The binder covered an acid-rich surface of a plasmid pRiA4b Orf3-like domain-containing protein from Planctomycetota, where helices and strands met loops bearing histidine, leucine and phenylalanine side chains. All structures were computed, and every change in binding reflects how a model rated the variant's interface, with nothing measured.

Target sequence: MSQAVFVLKVGLSGCEDIWRRIAVRGSQTLDDLHEAIFDAFDRYDEHLYSFYFPKPGSRGRARKRDGKEYTSSVMAEEESAFGEDDAPGNAEDTRMDSLGLKPRRKFHYLFDFGDEWWHDITVEQIDAPAERGKYPRILQKQGESPPQYPDSDEMDD

Starting minibinder: MSEEEYRRYLRFLLTANQDMADAYALMLGGRISEAVRRIFEIAGRASASYGERIDRGELSEEEMRRIEIILRFALKEIRRRYERALRQ

The predicted pose of the binder on its target:
Amino acid sequence: MSQAVFVLKVGLSGCEDIWRRIAVRGSQTLDDLHEAIFDAFDRYDEHLYSFYFPKPGSRGRARKRDGKEYTSSVMAEEESAFGEDDAPGNAEDTRMDSLGLKPRRKFHYLFDFGDEWWHDITVEQIDAPAERGKYPRILQKQGESPPQYPDSDEMDD
Amino acid sequence: MSEEEYRRYLRFLLTANQDMADAYALMLGGRISEAVRRIFEIAGRASASYGERIDRGELSEEEMRRIEIILRFALKEIRRRYERALRQ
């Protein structure tokens, strides 16, 4: 039984001062991680999302989309229905402990296919001791979350 | 909602997606991001694969539910880009 806790640093791309450190259990899924990131950045309006895992040996210059993709279940199911071998994985079915994650591994999270909020994720620990309480959980926050819809927030206020 | 009402709703979503994709392509002169292009391709495939089948009642409940979600989110994902382009 995986009791392992993964500790991930999730940064908003291009903003070194805005990040969250999140703990998630190995038995939880990429969809659970998505929900934790959604909450950690104070988002309120749901969108499609994807995780991208660059190929081993890729340098930081690789395109973020170059590598294995796991996406929202409806997207994964629709693309699988057409029988393509390169269909993305289903984030709801993918456990954190199935990804072969190691410390310092980097991957990316795209939230909102229209506005494209990119996040850069670094694995900090894979075997942190479990503590009592709910997982996923936010361990640390740095910087204020930007508004999900900046122009809309200005209008509403 | 009745099954007939639900099928009409799906037809509405298909039409709205096609209209939005056409308008967006005209406004951007064909230059679109990869994420938006992916949404158009999925919506276009859904329209091509499911339009007549919706009318003939040939879809399972699971297929209709999946299509509804995809079409709703496809409109949602491009709406702000389209609305921003209109304000120019």

Each trial made one substitution in the binder and was compared with the working design, the best up to that point.

Following p.Lys76Leu, predicted affinity decreased relative to the working design. Lys76, in the binder's helix 3, had formed a salt bridge with target Asp45, hydrogen-bonded to the Glu46 backbone and rested against His47. The variant could not be placed reliably, probably because leucine offers neither a charge nor a side-chain donor to this acidic loop.

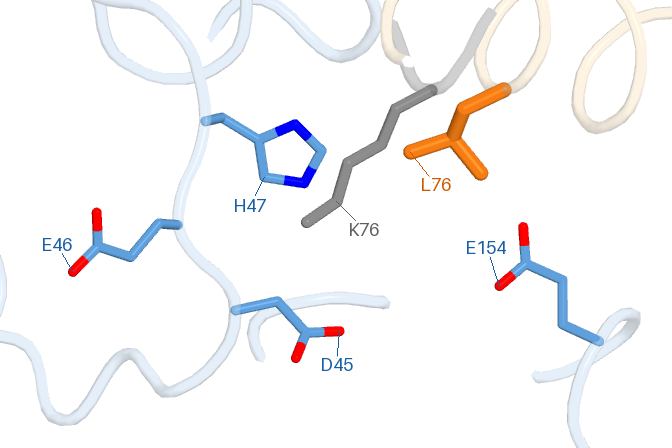
The p.Lys76Leu site with target Asp45, Glu46 and His47, showing the old side chain in gray, the new in orange and target residues in blue. Throughout, dashed lines are the polar contacts of just the one model drawn; some don't hold up in repeat predictions, and the text doesn't count them.

The p.Arg87His variant and the working design were predicted to bind about equally. At the end of helix 3, arginine had paired with target Asp151, whereas histidine made no lasting contact. That salt bridge appeared dispensable.

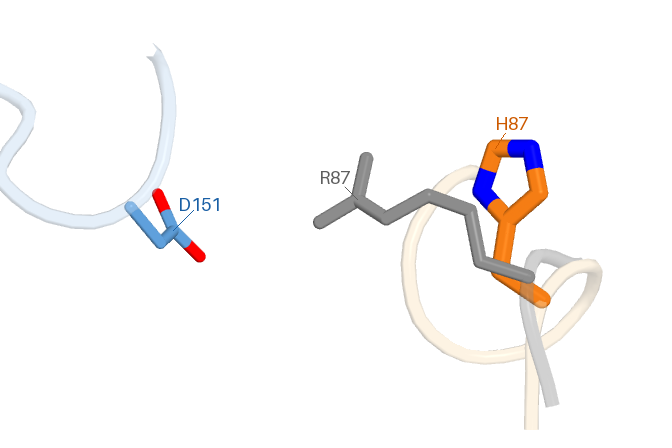
The p.Arg87His site with target Asp151.

The expectation for p.Glu34Ile was essentially unchanged binding. Both side chains lay against target Arg65 from helix 2, suggesting that this contact did not need a negative charge.

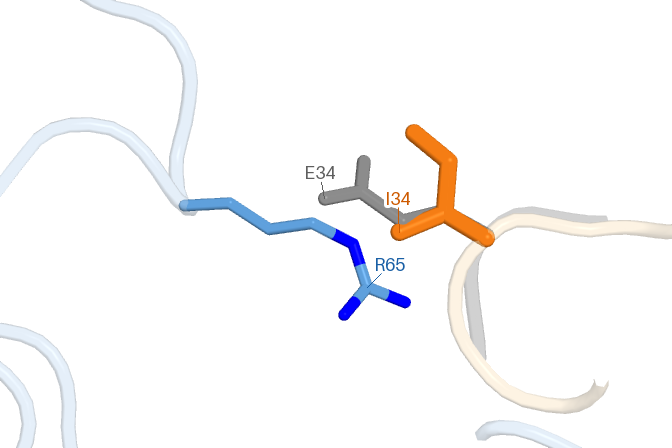
The p.Glu34Ile site with target Arg65.

With p.Arg38Gln in place, the binder fell far short of the working design in predicted binding. From helix 2, Arg38 had bridged to target Glu69 and Glu79 while lying against Met75. Glutamine is polar but neutral and cannot form those salt bridges, which may be why no dependable arrangement of the complex emerged.

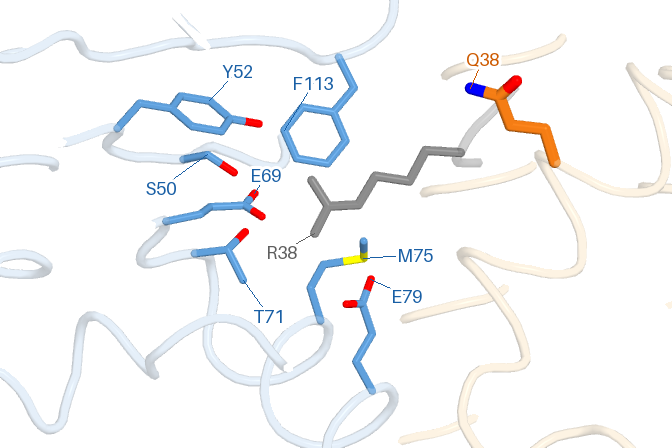
The p.Arg38Gln variant overlaid on the earlier pose, with target Glu69, Met75 and Glu79.

Carrying p.Ser49Gln, the binder roughly matched the working design in modelled binding. Serine in helix 2 had only grazed target Phe82, and the longer glutamine settled against it. Elsewhere, binder Arg80 lost its salt bridge to target Asp151, and the variant brought no net benefit.

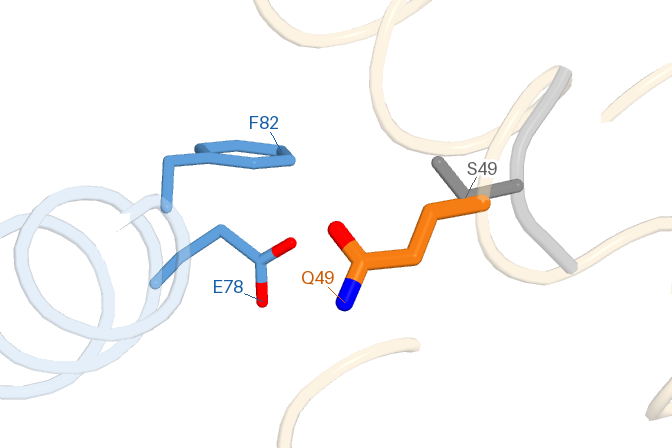
The p.Ser49Gln site with target Glu78 and Phe82.

Predicted affinity dropped sharply after p.Arg38Leu, and the binder's placement became uncertain. Leucine might in principle suit target Met75, but it could not replace arginine's pairing with Glu69 and Glu79. Hydrophobic bulk alone seemed insufficient here.

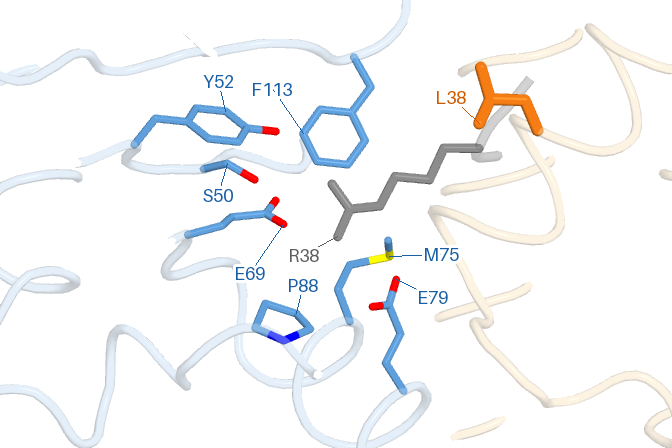
The p.Arg38Leu variant overlaid on the earlier pose, with target Glu69, Met75 and Glu79.

Against the working design, the p.Arg38Glu variant was predicted to bind far more weakly. It too lacked a reliable pose, and its carboxylate would presumably repel the target glutamates that arginine had attracted. Polar, hydrophobic and acidic replacements had all removed the positive charge, the likeliest common cause of their losses.

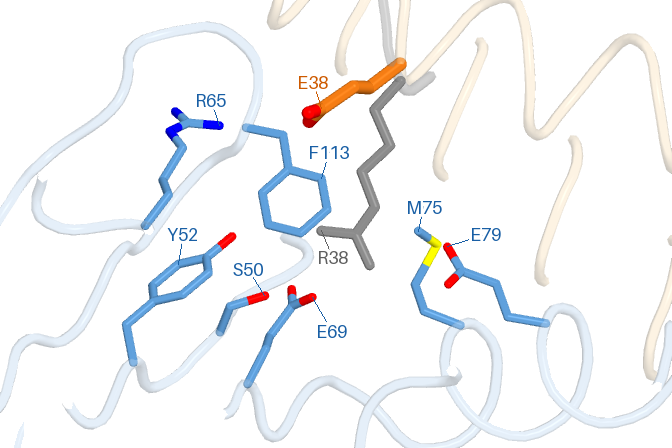
The p.Arg38Glu variant overlaid on the earlier pose, with target Glu69, Met75 and Glu79.

The prediction for p.Arg81Gly was stronger binding. Arginine in helix 3 had leaned on target Gly114 and hydrogen-bonded to its backbone, while glycine scarcely reached it. However, binder Arg80 now pressed against target Gly114 and Asp115, and binder Ile39 met target Met75. Salt bridges from binder Arg80 to target Asp151 and from binder Arg84 to target Asp115 were lost. Removing a long side chain may have let the helix sit more comfortably against the loop. The variant became the working design.

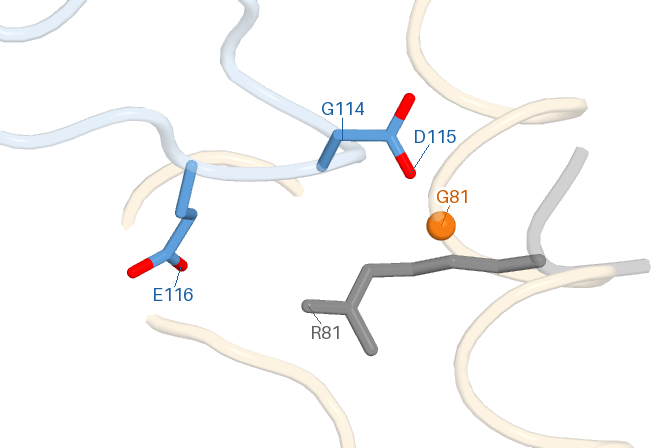
The p.Arg81Gly site with target Gly114, Asp115 and Glu116.

With p.Arg80Asn, the binder was predicted to underperform the working design. Asparagine in helix 3 stayed against target Gly114 and Asp115 and added hydrogen bonds to His47 and Asp112, but it gave up arginine's Asp115 salt bridge and its contact with Tyr149. The shorter side chain may have covered too little of this patch.

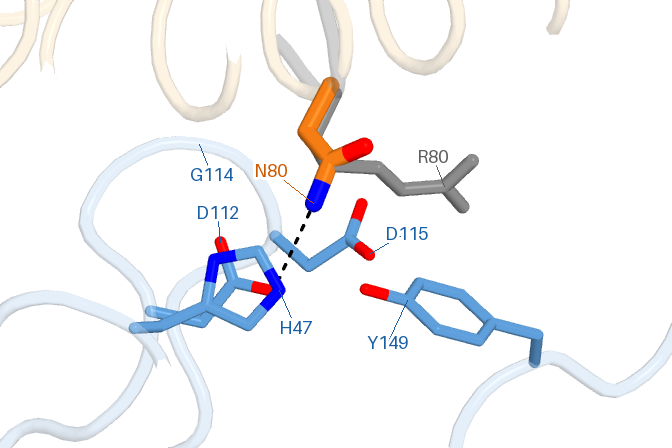
The p.Arg80Asn site with target His47, Asp112, Gly114, Asp115 and Tyr149.

A binder bearing p.Ser33Ala trailed the working design in computed binding. Ser33, in the loop before helix 2, had only brushed target Phe113 and Glu116. Alanine made no persistent contact, and binder Glu77 no longer leaned on target Asp112. Such small changes did not readily explain the result, though the serine hydroxyl may have helped shape the binder's loop.

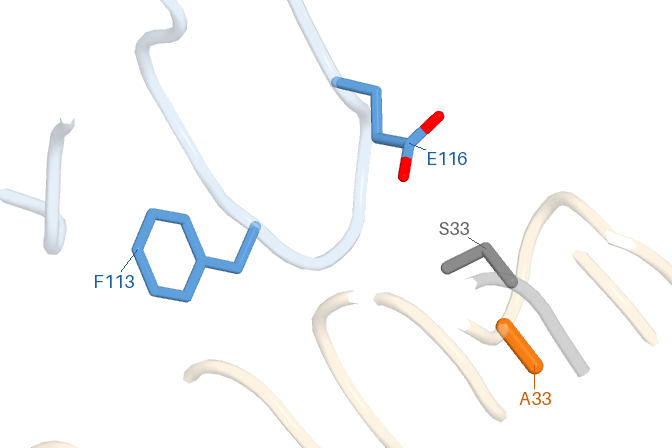
The p.Ser33Ala site with target Phe113 and Glu116.

Modelled affinity decreased steeply following p.Ser33Lys. Lysine reached beyond serine to hydrogen-bond with the target Gly114 backbone, as binder Glu77 now also did, and binder Ser49 met target Phe82. Yet binder Arg38 and Ile39 both came away from target Met75, and binder Arg80 left target Gly114. As with alanine, losing serine may have disturbed the loop, with the added bulk perhaps shifting the interface further.

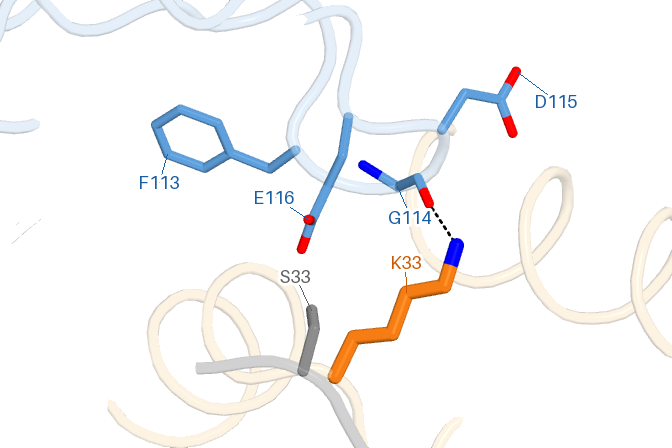
The p.Ser33Lys site with target Phe113, Gly114, Asp115 and Glu116.

The p.Ala35Leu variant was predicted to bind more tightly than the working design. Alanine in helix 2 had touched only target Phe113, whereas leucine also reached Arg65, Leu110 and Glu116. It probably filled spare room between hydrophobic residues and the nonpolar stems of charged ones. Binder Arg66 also gained a salt bridge to target Glu77. This substitution was carried forward alongside Gly81.

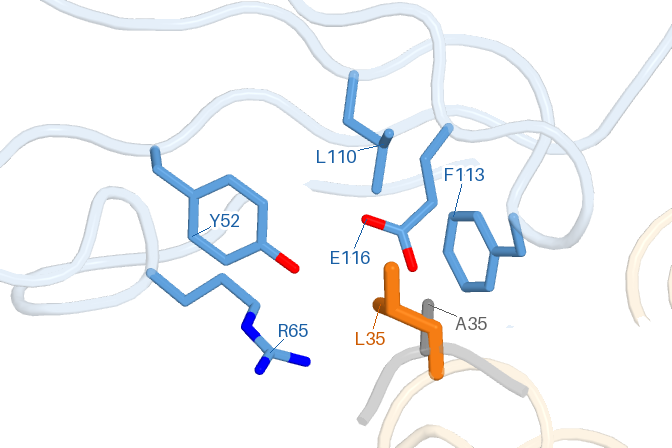
The p.Ala35Leu site with target Arg65, Leu110, Phe113 and Glu116.

Binding was expected to weaken with p.Gly81Met. Glycine had just skimmed target Gly114, and methionine found no stable partner. Binder Glu77 lost its hydrogen bond and packing with target His47, binder Ile39 left target Met75, and binder Glu62 came near the like-charged target Glu77. Salt bridges gained from binder Arg80 to target Asp112 and from binder Arg84 to target Asp115 did not compensate. As with arginine, a long side chain at position 81 seemed to hinder the fit.

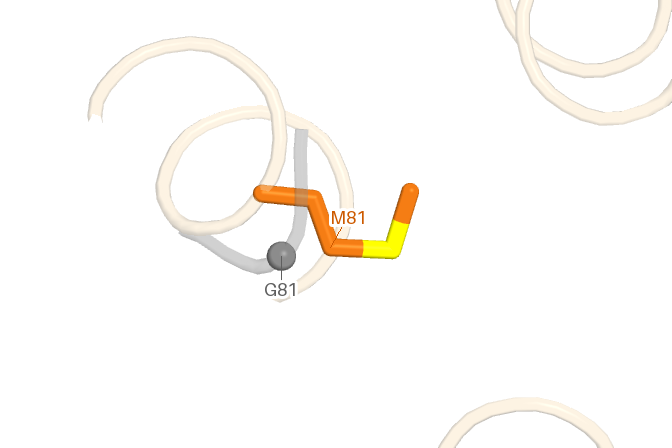
The p.Gly81Met site with the earlier binder overlaid on the new pose and no target residue close enough to draw.

With p.Glu77Val in place, predicted binding fell below that of the working design. The binder's Glu77, in helix 3, had nestled among target His47, Leu48, Asp112 and Phe113, hydrogen-bonding to His47 and to the backbones of Leu48 and Phe113. Valine made only glancing contacts, and binder Arg80 drew away from target Asp112 and Gly114. Those hydrogen bonds apparently mattered more than relieving the repulsion from Asp112.

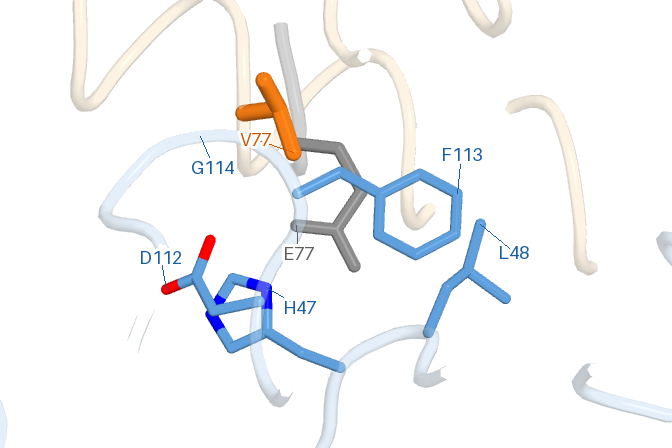
The p.Glu77Val site with target His47, Leu48, Asp112, Phe113 and Gly114.

Carrying p.Glu77Asp, the binder outperformed the working design in predicted binding. Aspartate kept the same hydrogen bonds and packing partners and remained near target Asp112, while binder Ile39 lost touch with target Met75. The contacts did not explain the gain, although a shorter side chain might hold the carboxylate in place with less strain. Asp77 joined Leu35 and Gly81 in the working design.

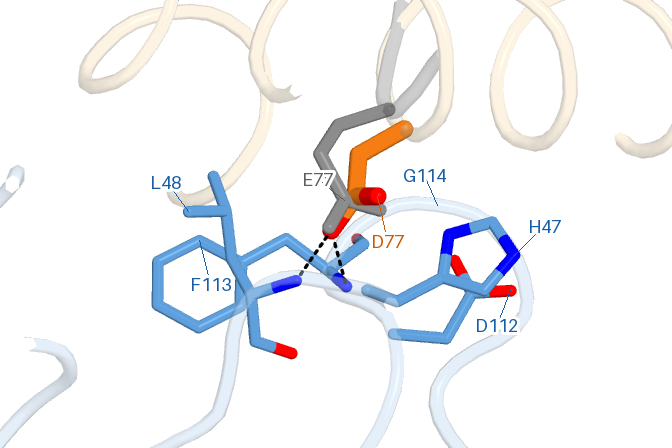
The p.Glu77Asp site with target His47, Leu48, Asp112, Phe113 and Gly114.

Predicted affinity was broadly maintained following p.Arg80Met. Methionine lost the salt bridge to target Asp115 but, like arginine, lay along Asp112, Gly114, Asp115 and Tyr149. Taken with the earlier asparagine result, this suggested that reach and packing counted for more than charge. Arg80 was retained.

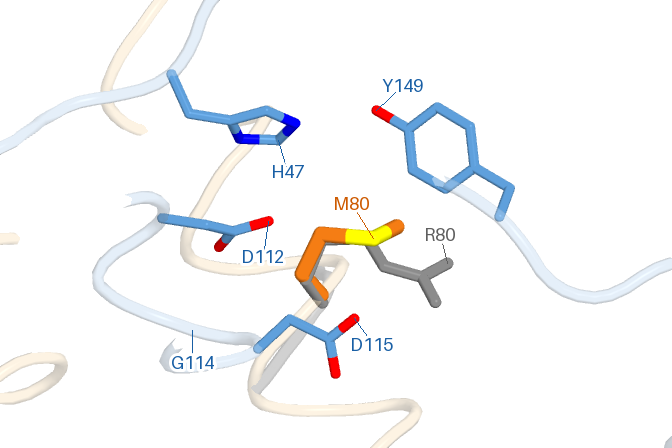
The p.Arg80Met site with target Asp112, Gly114, Asp115 and Tyr149.

Between the p.Ile39Leu variant and the working design, modelled binding was about the same. This helix 2 position kept its contact with target Phe113 and exchanged Leu48 for Met75. Binder Arg38 also met target Phe113, and binder Arg66 hydrogen-bonded to the backbone of target Glu77. Either branched hydrophobic side chain seemed to fit, and isoleucine stayed.

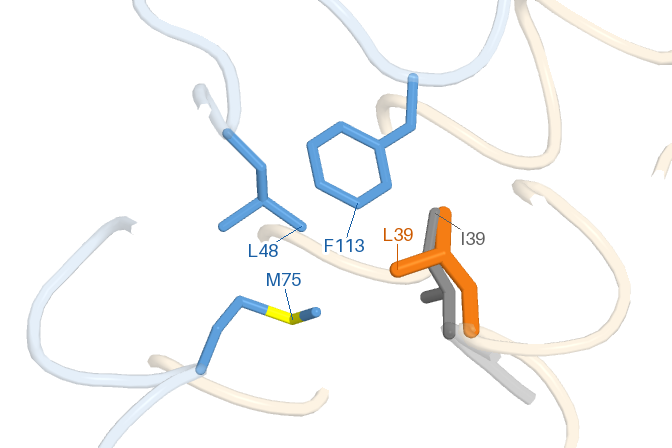
The p.Ile39Leu site with target Leu48, Met75 and Phe113.

The forecast for p.Arg66Glu was weaker binding. Arg66 in helix 3 had formed salt bridges with target Glu77 and Glu78, whereas glutamate held no steady contact and was probably repelled by them. Binder Ile70 also lost its packing against target Glu78, although binder Arg38 gained contact with target Phe113.

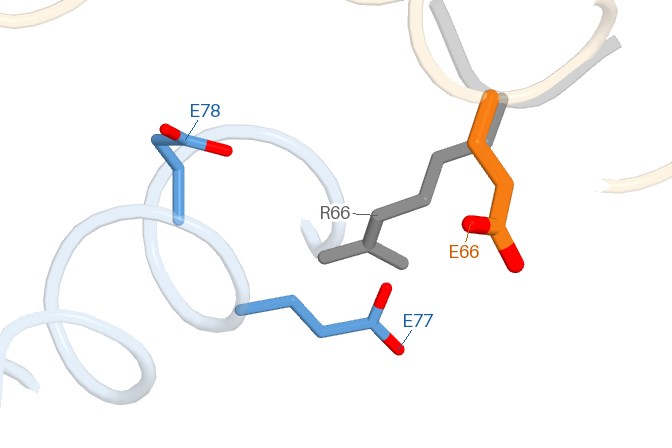
The p.Arg66Glu site with target Glu77 and Glu78.

The best design overall carried p.Ala35Leu/p.Glu77Asp/p.Arg81Gly. It was predicted to bind far better than the starting minibinder, with a confidently modelled interface.

Final sequence: MSEEEYRRYLRFLLTANQDMADAYALMLGGRISELVRRIFEIAGRASASYGERIDRGELSEEEMRRIEIILRFALKDIRRGYERALRQ

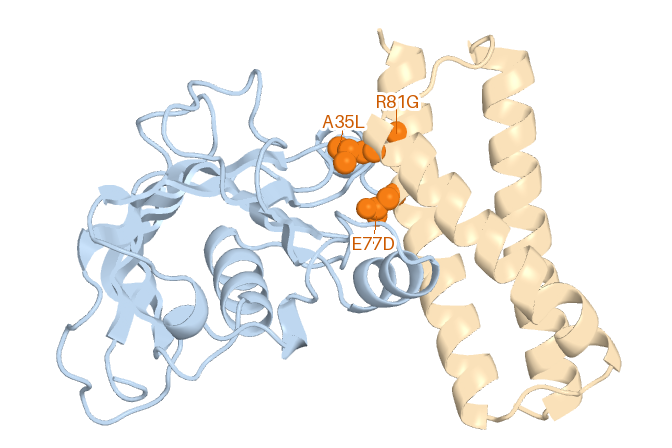
The whole final complex, with the target in pale blue, the binder in pale orange and side chains differing from the start as orange spheres.

For this target, the predictions favored positive charges facing the acidic patches: binder Arg38 above all, against target Glu69 and Glu79, then Lys76 against target Asp45, and Arg66 against target Glu77 and Glu78. They also favored a carboxylate at binder position 77, preferably aspartate, to hydrogen-bond with target His47 and the nearby backbone. Around target Phe113, leucine suited binder position 35, and isoleucine or leucine suited 39. Position 80 did best with a long side chain reaching target Tyr149, charged or not, while glycine was preferred at 81 and serine at 33. Binder Ile42, Arg45, Ile69, Ile70, Phe73 and Arg84 also lined the interface but were never varied, and positions 34, 49 and 87 tolerated the substitutions tried.

The changes disfavored by the predictions were removing the positive charge at binder positions 38, 66 or 76, putting valine at 77 or asparagine at 80, placing a long side chain at 81, and replacing Ser33. An added hydrogen bond or salt bridge did not by itself signal better predicted binding, especially when packing was lost elsewhere.